Student: The target is the transcriptional regulator MraZ, from an unclassified Chloroflexota bacterium. Its site combines helices, strands and loops, mixing hydrophobic and charged residues. The binder is a 68-residue helical minibinder.

Target: MFLGEHSHTIDEKGRLTLPARWREQLGPRVVVTRGMEPCLFVFPEAKFETFLNEINTVGLTAADARGLSRFFSSKATDDELDKQGRISLPQNLREFAQLNGEVMVVGAFDHIELWRPTQYAAADEELVKNVPDMSERVNQALQRPREK

Starting binder: MSEEERIEAAREFLEAIYRAVKDRFQRKLIEYVIRRLDNREPVEDIARSLAFVRGAIAAFYLYEILTS

Co-folded model of the target and the binder:
């Protein structure tokens, strides 16, 4: 299970070092694809297949499920972690998520997400701003700090 | 909070997200997350499915609500 946030940097060749504590869980091979937010998903190879199979159980029409699967698969790239724990990010994926220099590497349970730091902060801020009409019970639950 | 209160709060959170989203695929995926919540599926599985459509931050908020 991937939890927490890390800050890493993309090198001149478009390679990103992944957190050392996650490398065994990622395994030797990963799949990188675009997210539905302006971020990248990095899956252990076996988890990407499970994720695609889950799309077919979401209750979409067959045409919509094919379209969503194509969204994730058509720009997907598989790679192996090198001996330094790095993956290569193709230019098209770096452009999609606007990744340059510093990257937020975020755990999302069964995969990790790669975010431009300013976009990650904006997404958090936007989510908080869009919850002001929630009941007191939701606001109370969200006031508890989470350490990572 | 009791389990019932956590589920109600989580549902309210998901419905607020649903109202803010315009994309039809994202809306269908959020409906799927709500169905998993209503079926009392494991908390990790519910939160993970939200990460697919809204990213890790939204998933962690949902997880925190469900484990509060």
């Amino acid at each position: 299970m991937f939890l927490g946030e890390h800050s890493h940097t993309i090198d001149e060749k478009g390679r990103l070092t992944l957190p050392a504590r996650w490398r065994e869980q990622l395994g030797p091979r990963v799949v990188v694809t675009r997210g539905m937010e302006p971020c990248l998903f990095v899956f252990p190879e076996a988890k990407f297949e499970t994720f695609l199979n889950e799309i077919n159980t979401v209750g979409l029409t067959a045409a919509d499920a094919r379209g969503l699967s194509r969204f994730f698969s058509s720009k997907a790239t598989d790679d192996e972690l090198d001996k330094q724990g790095r993956i290569s990010l193709p230019q098209n994926l770096r452009e999609f998520a606007q990744l340059n220099g510093e990257v937020m590497v975020v755990g999302a349970f069964d995969h990790i997400e790669l975010w431009r730091p300013t976009q990650y902060a904006a997404a958090d801020e936007e989510l908080v701003k869009n919850v002001p009409d929630m009941s007191e019970r939701v606001n109370q639950a969200l006031q508890r700090p989470r350490e990572k | 909070m009791s389990e019932e209160e956590r589920i109600e709060a989580a549902r309210e959170f998901l419905e607020a997200i649903y109202r803010a989203v315009k994309d039809r695929f994202q809306r269908k995926l959020i409906e799927y997350v709500i169905r998993r919540l209503d079926n009392r599926e494991p908390v990790e599985d519910i939160a993970r499915s939200l990460a697919f459509v809204r990213g890790a931050i939204a998933a962690f908020y949902l997880y925190e609500i469900l484990t509060s």

How are mutations judged?

Tutor: Every structure and effect on binding here comes from prediction, not laboratory measurement. Each trial mutates the best binder so far, the reference, and is compared with it.

Student: The first trial is Phe25Gln with Ala58Leu. Phe25, in helix 2, rests against target Asp64 and Leu68, and Ala58, in helix 4, against target Leu127. What happens?

Tutor: The variant greatly underperforms in silico. It has no reliable placement, so new contacts are unknown. Glutamine may be too polar there, or leucine too bulky.

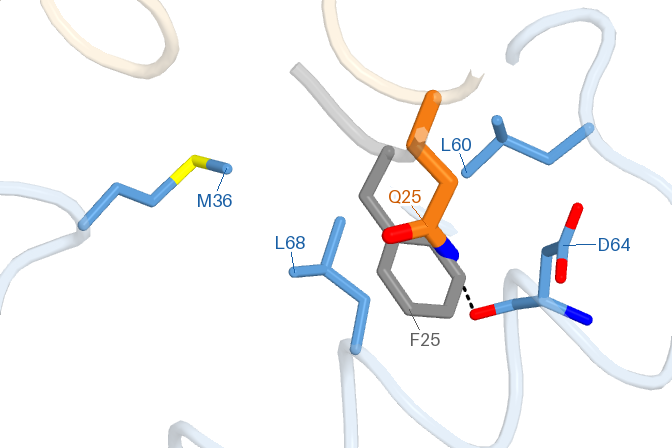
Phe25Gln near target Asp64 and Leu68, with the old side chain gray, the new one orange and target residues blue. In every panel, a dashed line is a polar contact in that particular model; the text goes by what most predictions agree on, which may be fewer bonds.

Student: What about Arg24Val and Arg36Glu? These helix 2 arginines form salt bridges with target Asp64 and Glu54, respectively.

Tutor: This is a far poorer predicted binder, without a dependable pose. Both positive charges disappear, and the new glutamate probably repels target Glu54.

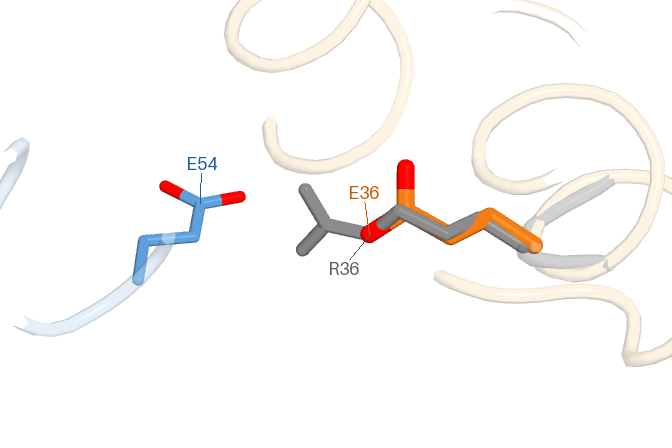
Arg36Glu, overlaid on the reference pose, beside target Glu54.

Student: Next come Tyr32Val and Ile57Thr. Tyr32, in helix 2, hydrogen-bonds to target Glu54 and touches Val58; Ile57, in helix 4, meets target Tyr120, Ala123 and Asp124.

Tutor: The pair is inferior by the score. Valine keeps only target Val58, threonine meets target Leu127 instead, and binder Arg36 loses its salt bridge. The smaller side chains probably underfill both sites.

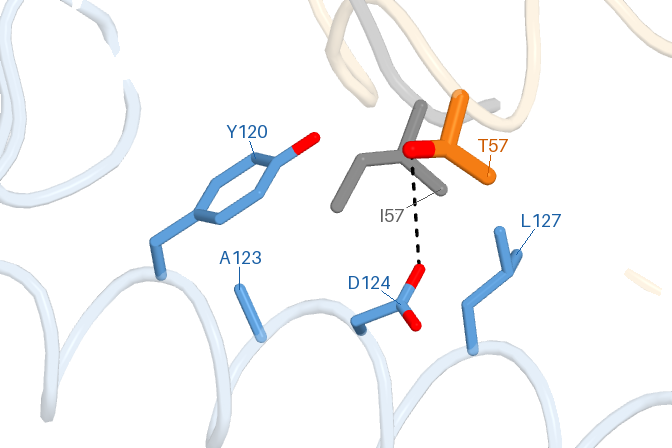
Ile57Thr with target Tyr120, Ala123, Asp124 and Leu127.

Student: And Tyr61Arg with Ile65Met, in helix 4? Tyr61 hydrogen-bonds to target Asp124 and contacts Leu127, Val128 and Leu142; Ile65 touches target Ala141 and Leu142.

Tutor: They are predicted to diminish binding. Arginine finds no stable partner, and methionine only grazes target Val138. A charge likely suits this largely hydrophobic patch less than a ring does.

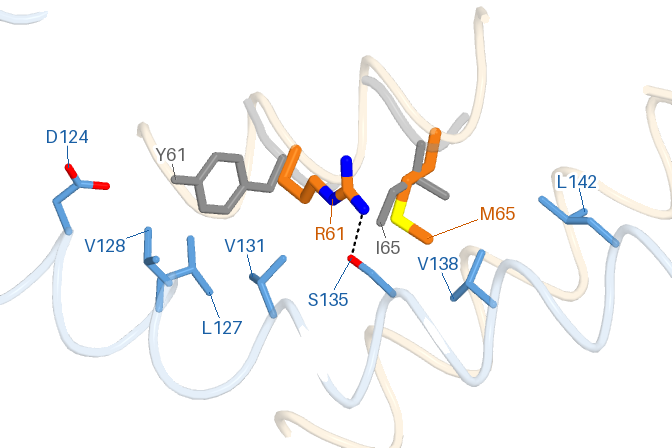
Tyr61Arg and Ile65Met near target Asp124, Leu127, Val138 and Leu142.

Student: How about Phe13Met and Phe60Tyr? Phe13, in helix 1, lies against target Met134, while Phe60, in helix 4, just brushes target Phe109.

Tutor: This variant outperforms in silico and becomes the reference. Met13 contacts target Val131. Tyr60 nestles against target Leu3, Val138, Ala141 and Leu142, and hydrogen-bonds to the backbone of Gly4 and Gly107. Its hydroxyl plausibly anchors a previously underused ring, though the trial does not separate the two mutations.

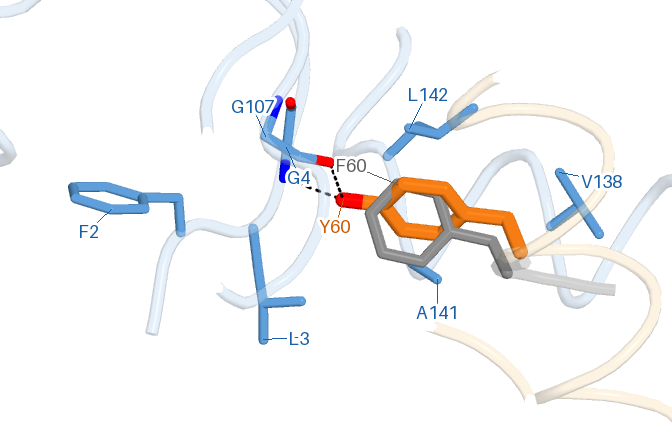
Phe60Tyr among target Leu3, Gly4, Gly107, Val138, Ala141 and Leu142.

Student: Then Arg54Tyr and Ala56Pro? Arg54, in helix 3, pairs with target Glu37 and Glu126. Ala56, in helix 4, touches target Val106, Ala108 and Glu113, with a backbone hydrogen bond to the last.

Tutor: The result is a poorer predicted binder. The pose shifts, tyrosine skims target Leu127 and Asn130, and proline meets target Val106, Glu113 and Trp115. Tyrosine lacks the charge and proline the amide hydrogen, which likely accounts for the lost polar contacts.

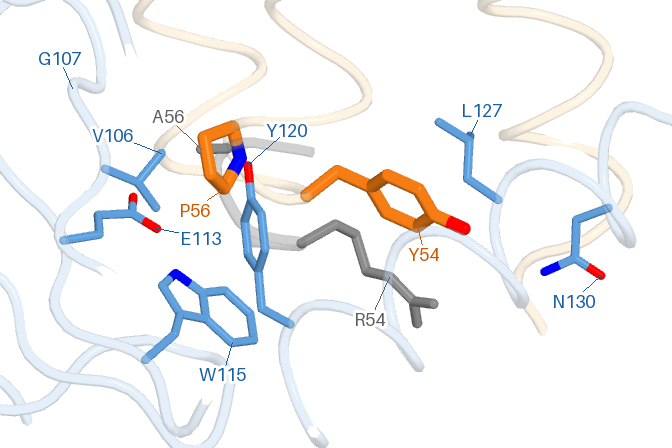
Ala56Pro and Arg54Tyr near target Val106, Glu113, Trp115, Leu127 and Asn130.

Student: Suppose Ala56Pro comes with Gln26Ile, replacing a helix 2 residue that leans on target Met36?

Tutor: That is far inferior by the score. Isoleucine hardly reaches target Met36, and proline touches target Val106 and Glu113, again without the hydrogen bond. This suggests that the bond matters, although proline is never tested alone.

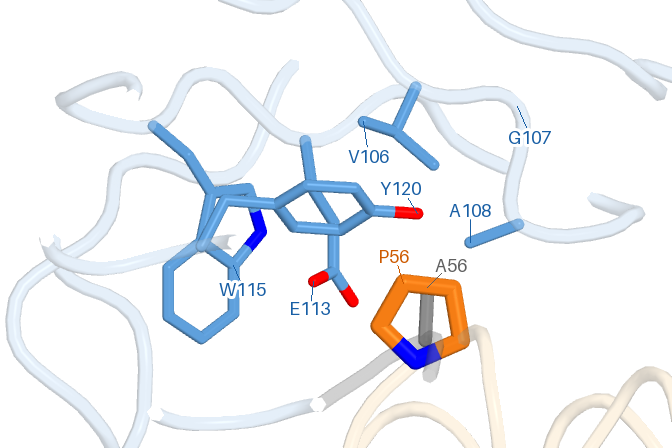
Ala56Pro with target Val106, Ala108 and Glu113.

Student: What of Val53Tyr and Ser68Tyr? Val53, in helix 3, lightly touches target Met36 and Glu37; Ser68, at the chain's end, contacts target Met134.

Tutor: Predicted binding diminishes sharply. Tyr53 reaches target Val58 and Tyr68 target Gln140 and Ala141, but binder Phe25, Phe52 and Ala56 lose contacts. The large rings may disturb the existing fit.

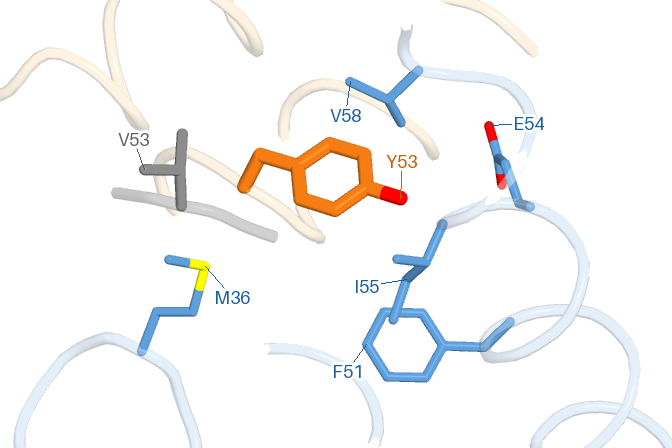
Val53Tyr near target Met36, Phe51, Glu54 and Val58.

Student: And Ala51Ser with Val53Ala? Both are in helix 3, Ala51 grazing target Phe41, Ala108, His111 and Glu113, and Val53 target Met36 and Glu37.

Tutor: This is a better predicted binder, and both mutations join the reference. Their light contacts stay the same, while binder Ile57 gains contact with target Tyr120. The binder may settle more comfortably, but the local contacts do not explain the gain.

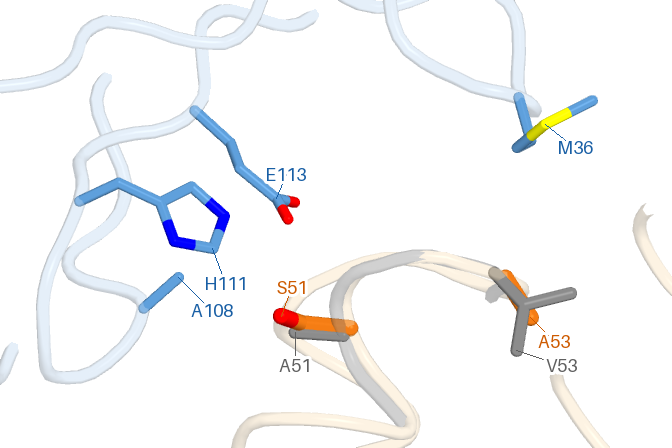
Ala51Ser and Val53Ala with target Met36, Ala108, His111 and Glu113.

Student: Next are Ser49Phe and Arg54Tyr. Ser49, in helix 3, scarcely meets target Glu54, and Arg54 bridges to target Glu37 and Glu126.

Tutor: The variant underperforms badly in silico. In a shifted pose, Phe49 lies against target Glu54 and Val58, while Tyr54 touches target Leu127 and hydrogen-bonds to Asn130. These additions apparently cannot repay the lost salt bridges and reduced packing at binder Phe25.

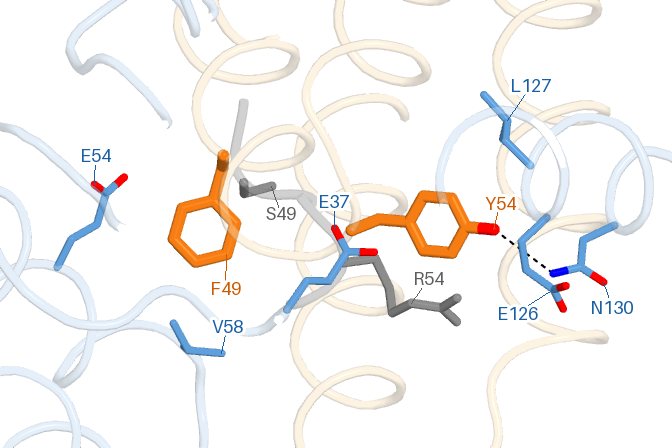
Arg54Tyr and Ser49Phe among target Glu37, Glu54, Val58, Glu126, Leu127 and Asn130.

Student: What do Gln26Ile and Ile57Pro do? Gln26 now touches target Met36 and hydrogen-bonds to Glu37; Ile57 contacts target Tyr120, Ala123, Asp124 and Leu127.

Tutor: They are predicted to diminish binding greatly. No trustworthy pose emerges. Isoleucine cannot make glutamine's side-chain hydrogen bond, and proline probably covers less of the target helix.

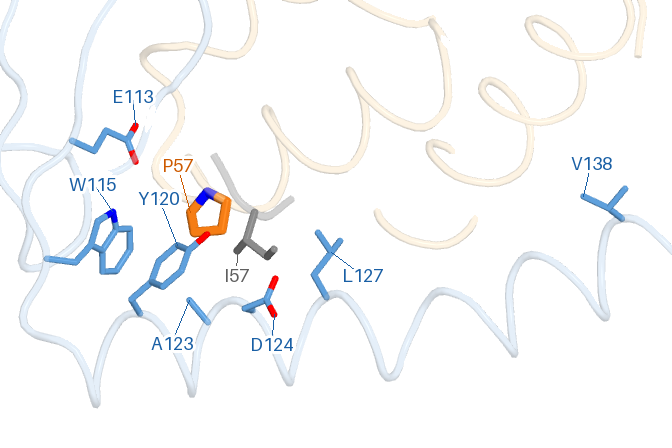
Ile57Pro near target Tyr120, Ala123, Asp124 and Leu127.

Student: And Arg48Asn with Tyr60Phe? Arg48, in helix 3, forms salt bridges with target Glu54 and Asp110 and rests on Phe109. Tyr60 has its hydrophobic contacts and its bonds to the target backbone.

Tutor: By the score, this is far inferior. Asparagine retains target Phe109 and hydrogen-bonds to Asp110, without salt bridges, while Phe60 holds no lasting contact. That fits the hydroxyl seating the ring, though the lost charge may also matter.

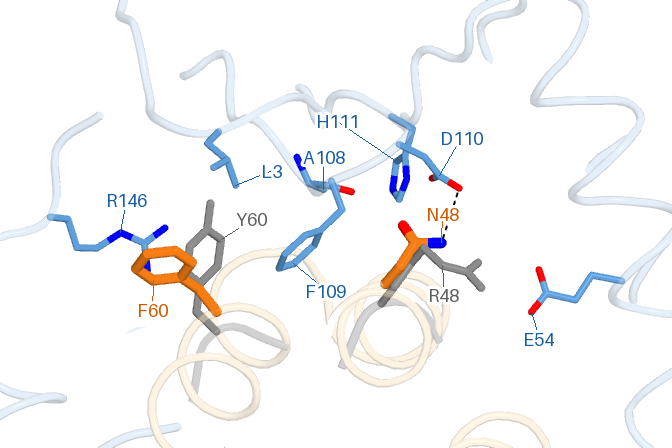
Tyr60Phe and Arg48Asn with target Leu3, Glu54, Phe109 and Asp110.

Student: What if that tyrosine changes through Tyr60Ile, alongside Leu29Ile? Leu29, in helix 2, contacts target Met36, Val58 and Leu68.

Tutor: The variant roughly ties in silico, so the reference stays. Ile29 keeps target Leu68, Ile60 touches target Val138 and Leu142, and binder Phe25 and Phe52 gain contacts. Hydrogen bonds at binder position 60 may be dispensable if the side chain still reaches this hydrophobic patch.

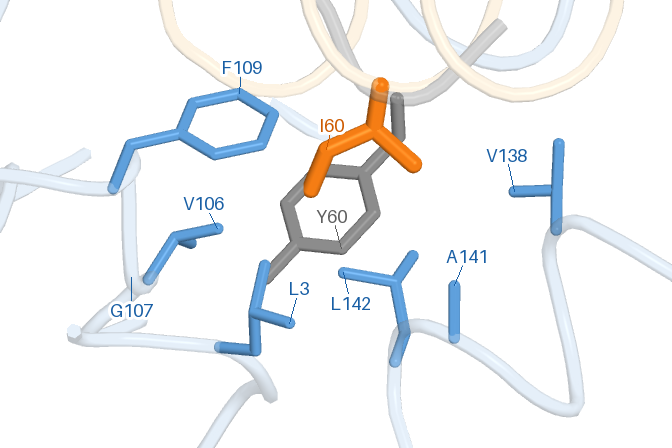
Tyr60Ile near target Leu3, Val138 and Leu142.

Student: How about Ile57Met and Tyr61Ile? Ile57 lies along the target helix from Tyr120 to Leu127. Tyr61 hydrogen-bonds to target Asp124 and now covers Leu127, Val128, Val131, Met134, Ser135 and Val138.

Tutor: They give a much poorer predicted binder, which cannot be placed with confidence. Isoleucine lacks tyrosine's reach and hydroxyl, and flexible methionine may fit less snugly.

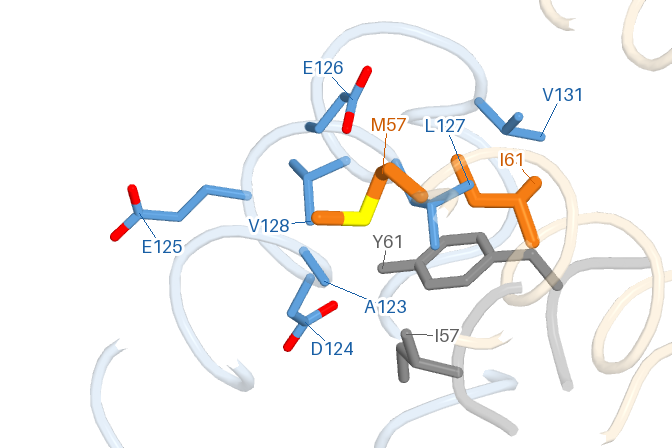
Tyr61Ile and Ile57Met, overlaid on the reference pose, near target Ala123, Asp124, Leu127 and Val128.

Student: Then Asp23Met and Ser68Arg? Both are loop residues, Asp23 brushing target Met36 and Ser68 resting on target Met134.

Tutor: The pair underperforms by a wide margin in silico. Met23 settles on target Met36, but Arg68 only skims target Ala141, and the pose moves. Contacts lost at binder Met13, Leu29 and Phe52 may outweigh those gained.

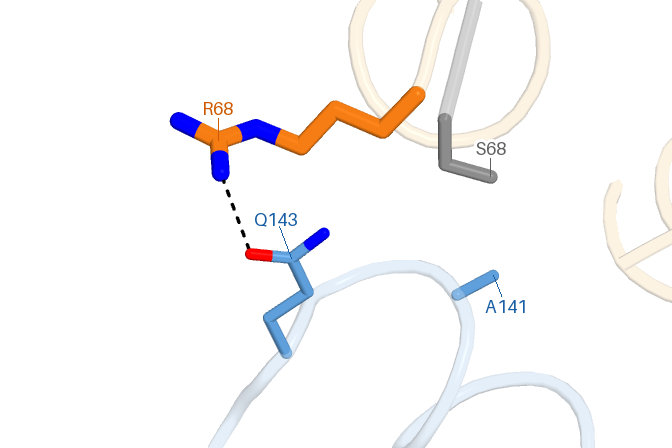
Ser68Arg near target Ala141 and Gln143, with the old binder overlaid on the new pose.

Student: And Asp23Glu, at that same position by target Met36, with Arg36Lys, at the salt bridge to target Glu54?

Tutor: Predicted binding is essentially unchanged, and the reference stands. Glu23 remains peripheral, and lysine keeps the salt bridge, suggesting that either positive side chain serves.

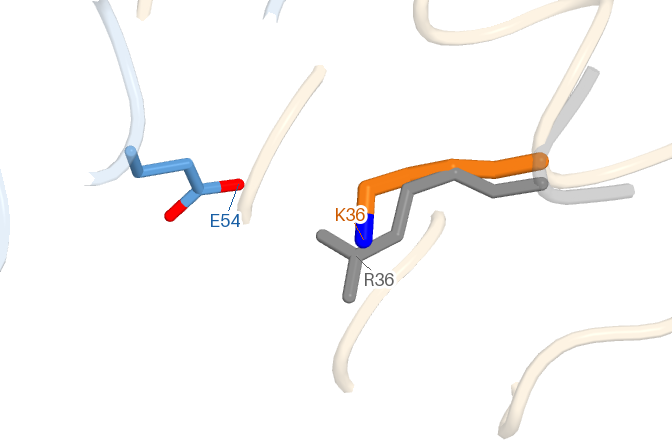
Arg36Lys beside target Glu54.

Student: What about Asp23Ile with Tyr61Trp, changing the light contact with target Met36 and the ring bonded to target Asp124?

Tutor: That design is inferior by the score. Ile23 hardly touches target Met36, and tryptophan keeps only target Leu127 and Val128, with no hydrogen bond. The larger ring probably cannot sit as tyrosine does.

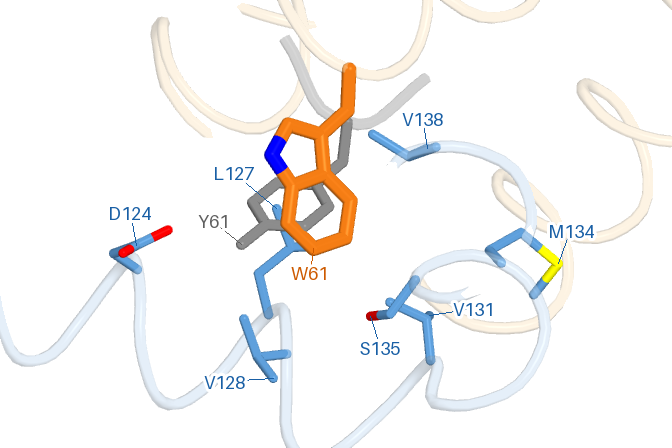
Tyr61Trp among target Asp124, Leu127, Val128 and Val131.

Student: And Arg54Tyr with Tyr60Gln? Arg54 pairs with target Glu37 and Glu126, while Tyr60 spans the target's Gly4, Gly107 and the patch around Val138.

Tutor: Binding is predicted to diminish steeply. Tyr54 touches target Leu127, and Gln60 retains just a hydrogen bond to the backbone of target Gly107. Losing both salt bridges and hydrophobic packing is the likely cost.

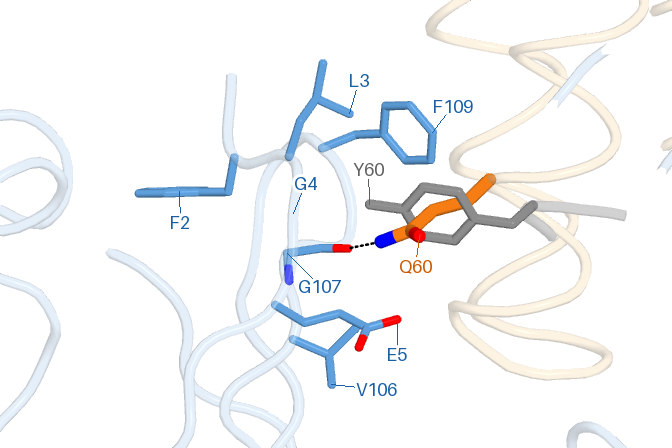
Tyr60Gln near target Leu3, Gly4 and Gly107.

Student: Which design is best overall?

Tutor: The one carrying Phe13Met, Ala51Ser, Val53Ala and Phe60Tyr. It is a far better predicted binder than the start, with a confidently modelled interface.

Final binder: MSEEERIEAAREMLEAIYRAVKDRFQRKLIEYVIRRLDNREPVEDIARSLSFARGAIAAYYLYEILTS

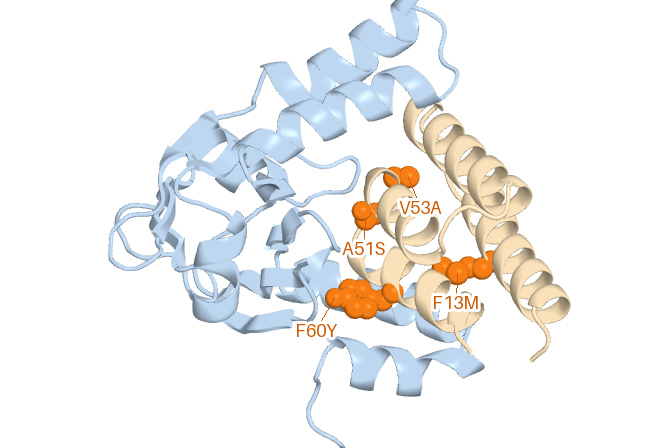
The final complex, with the target pale blue, the binder pale orange and side chains that differ from the start as orange spheres.

Student: So what does this target want from a binder?

Tutor: The mutations come in pairs, so lessons about single positions are inferences. In binder helix 4, the predictions favor Ala56 with its backbone free to bond to target Glu113, Ile57 against the target helix, and Tyr61 combining broad packing with a bond to target Asp124. Position 60 should reach target Val138 and Leu142, as tyrosine and isoleucine do.

They also favor positive charges facing the target's acids: binder Arg24 at Asp64, arginine or lysine at position 36 for Glu54, Arg48 at Glu54 and Asp110, and Arg54 at Glu37 and Glu126. Binder Phe25, Leu29 and Tyr32 supply hydrophobic cover around target Val58 and Leu68, and small residues suit binder positions 49, 51 and 53.

The predictions disfavor removing those charges, proline at binder position 56 or 57, replacing Tyr61, and bulky residues at 49, 53 or 68, where new contacts come at the expense of established ones.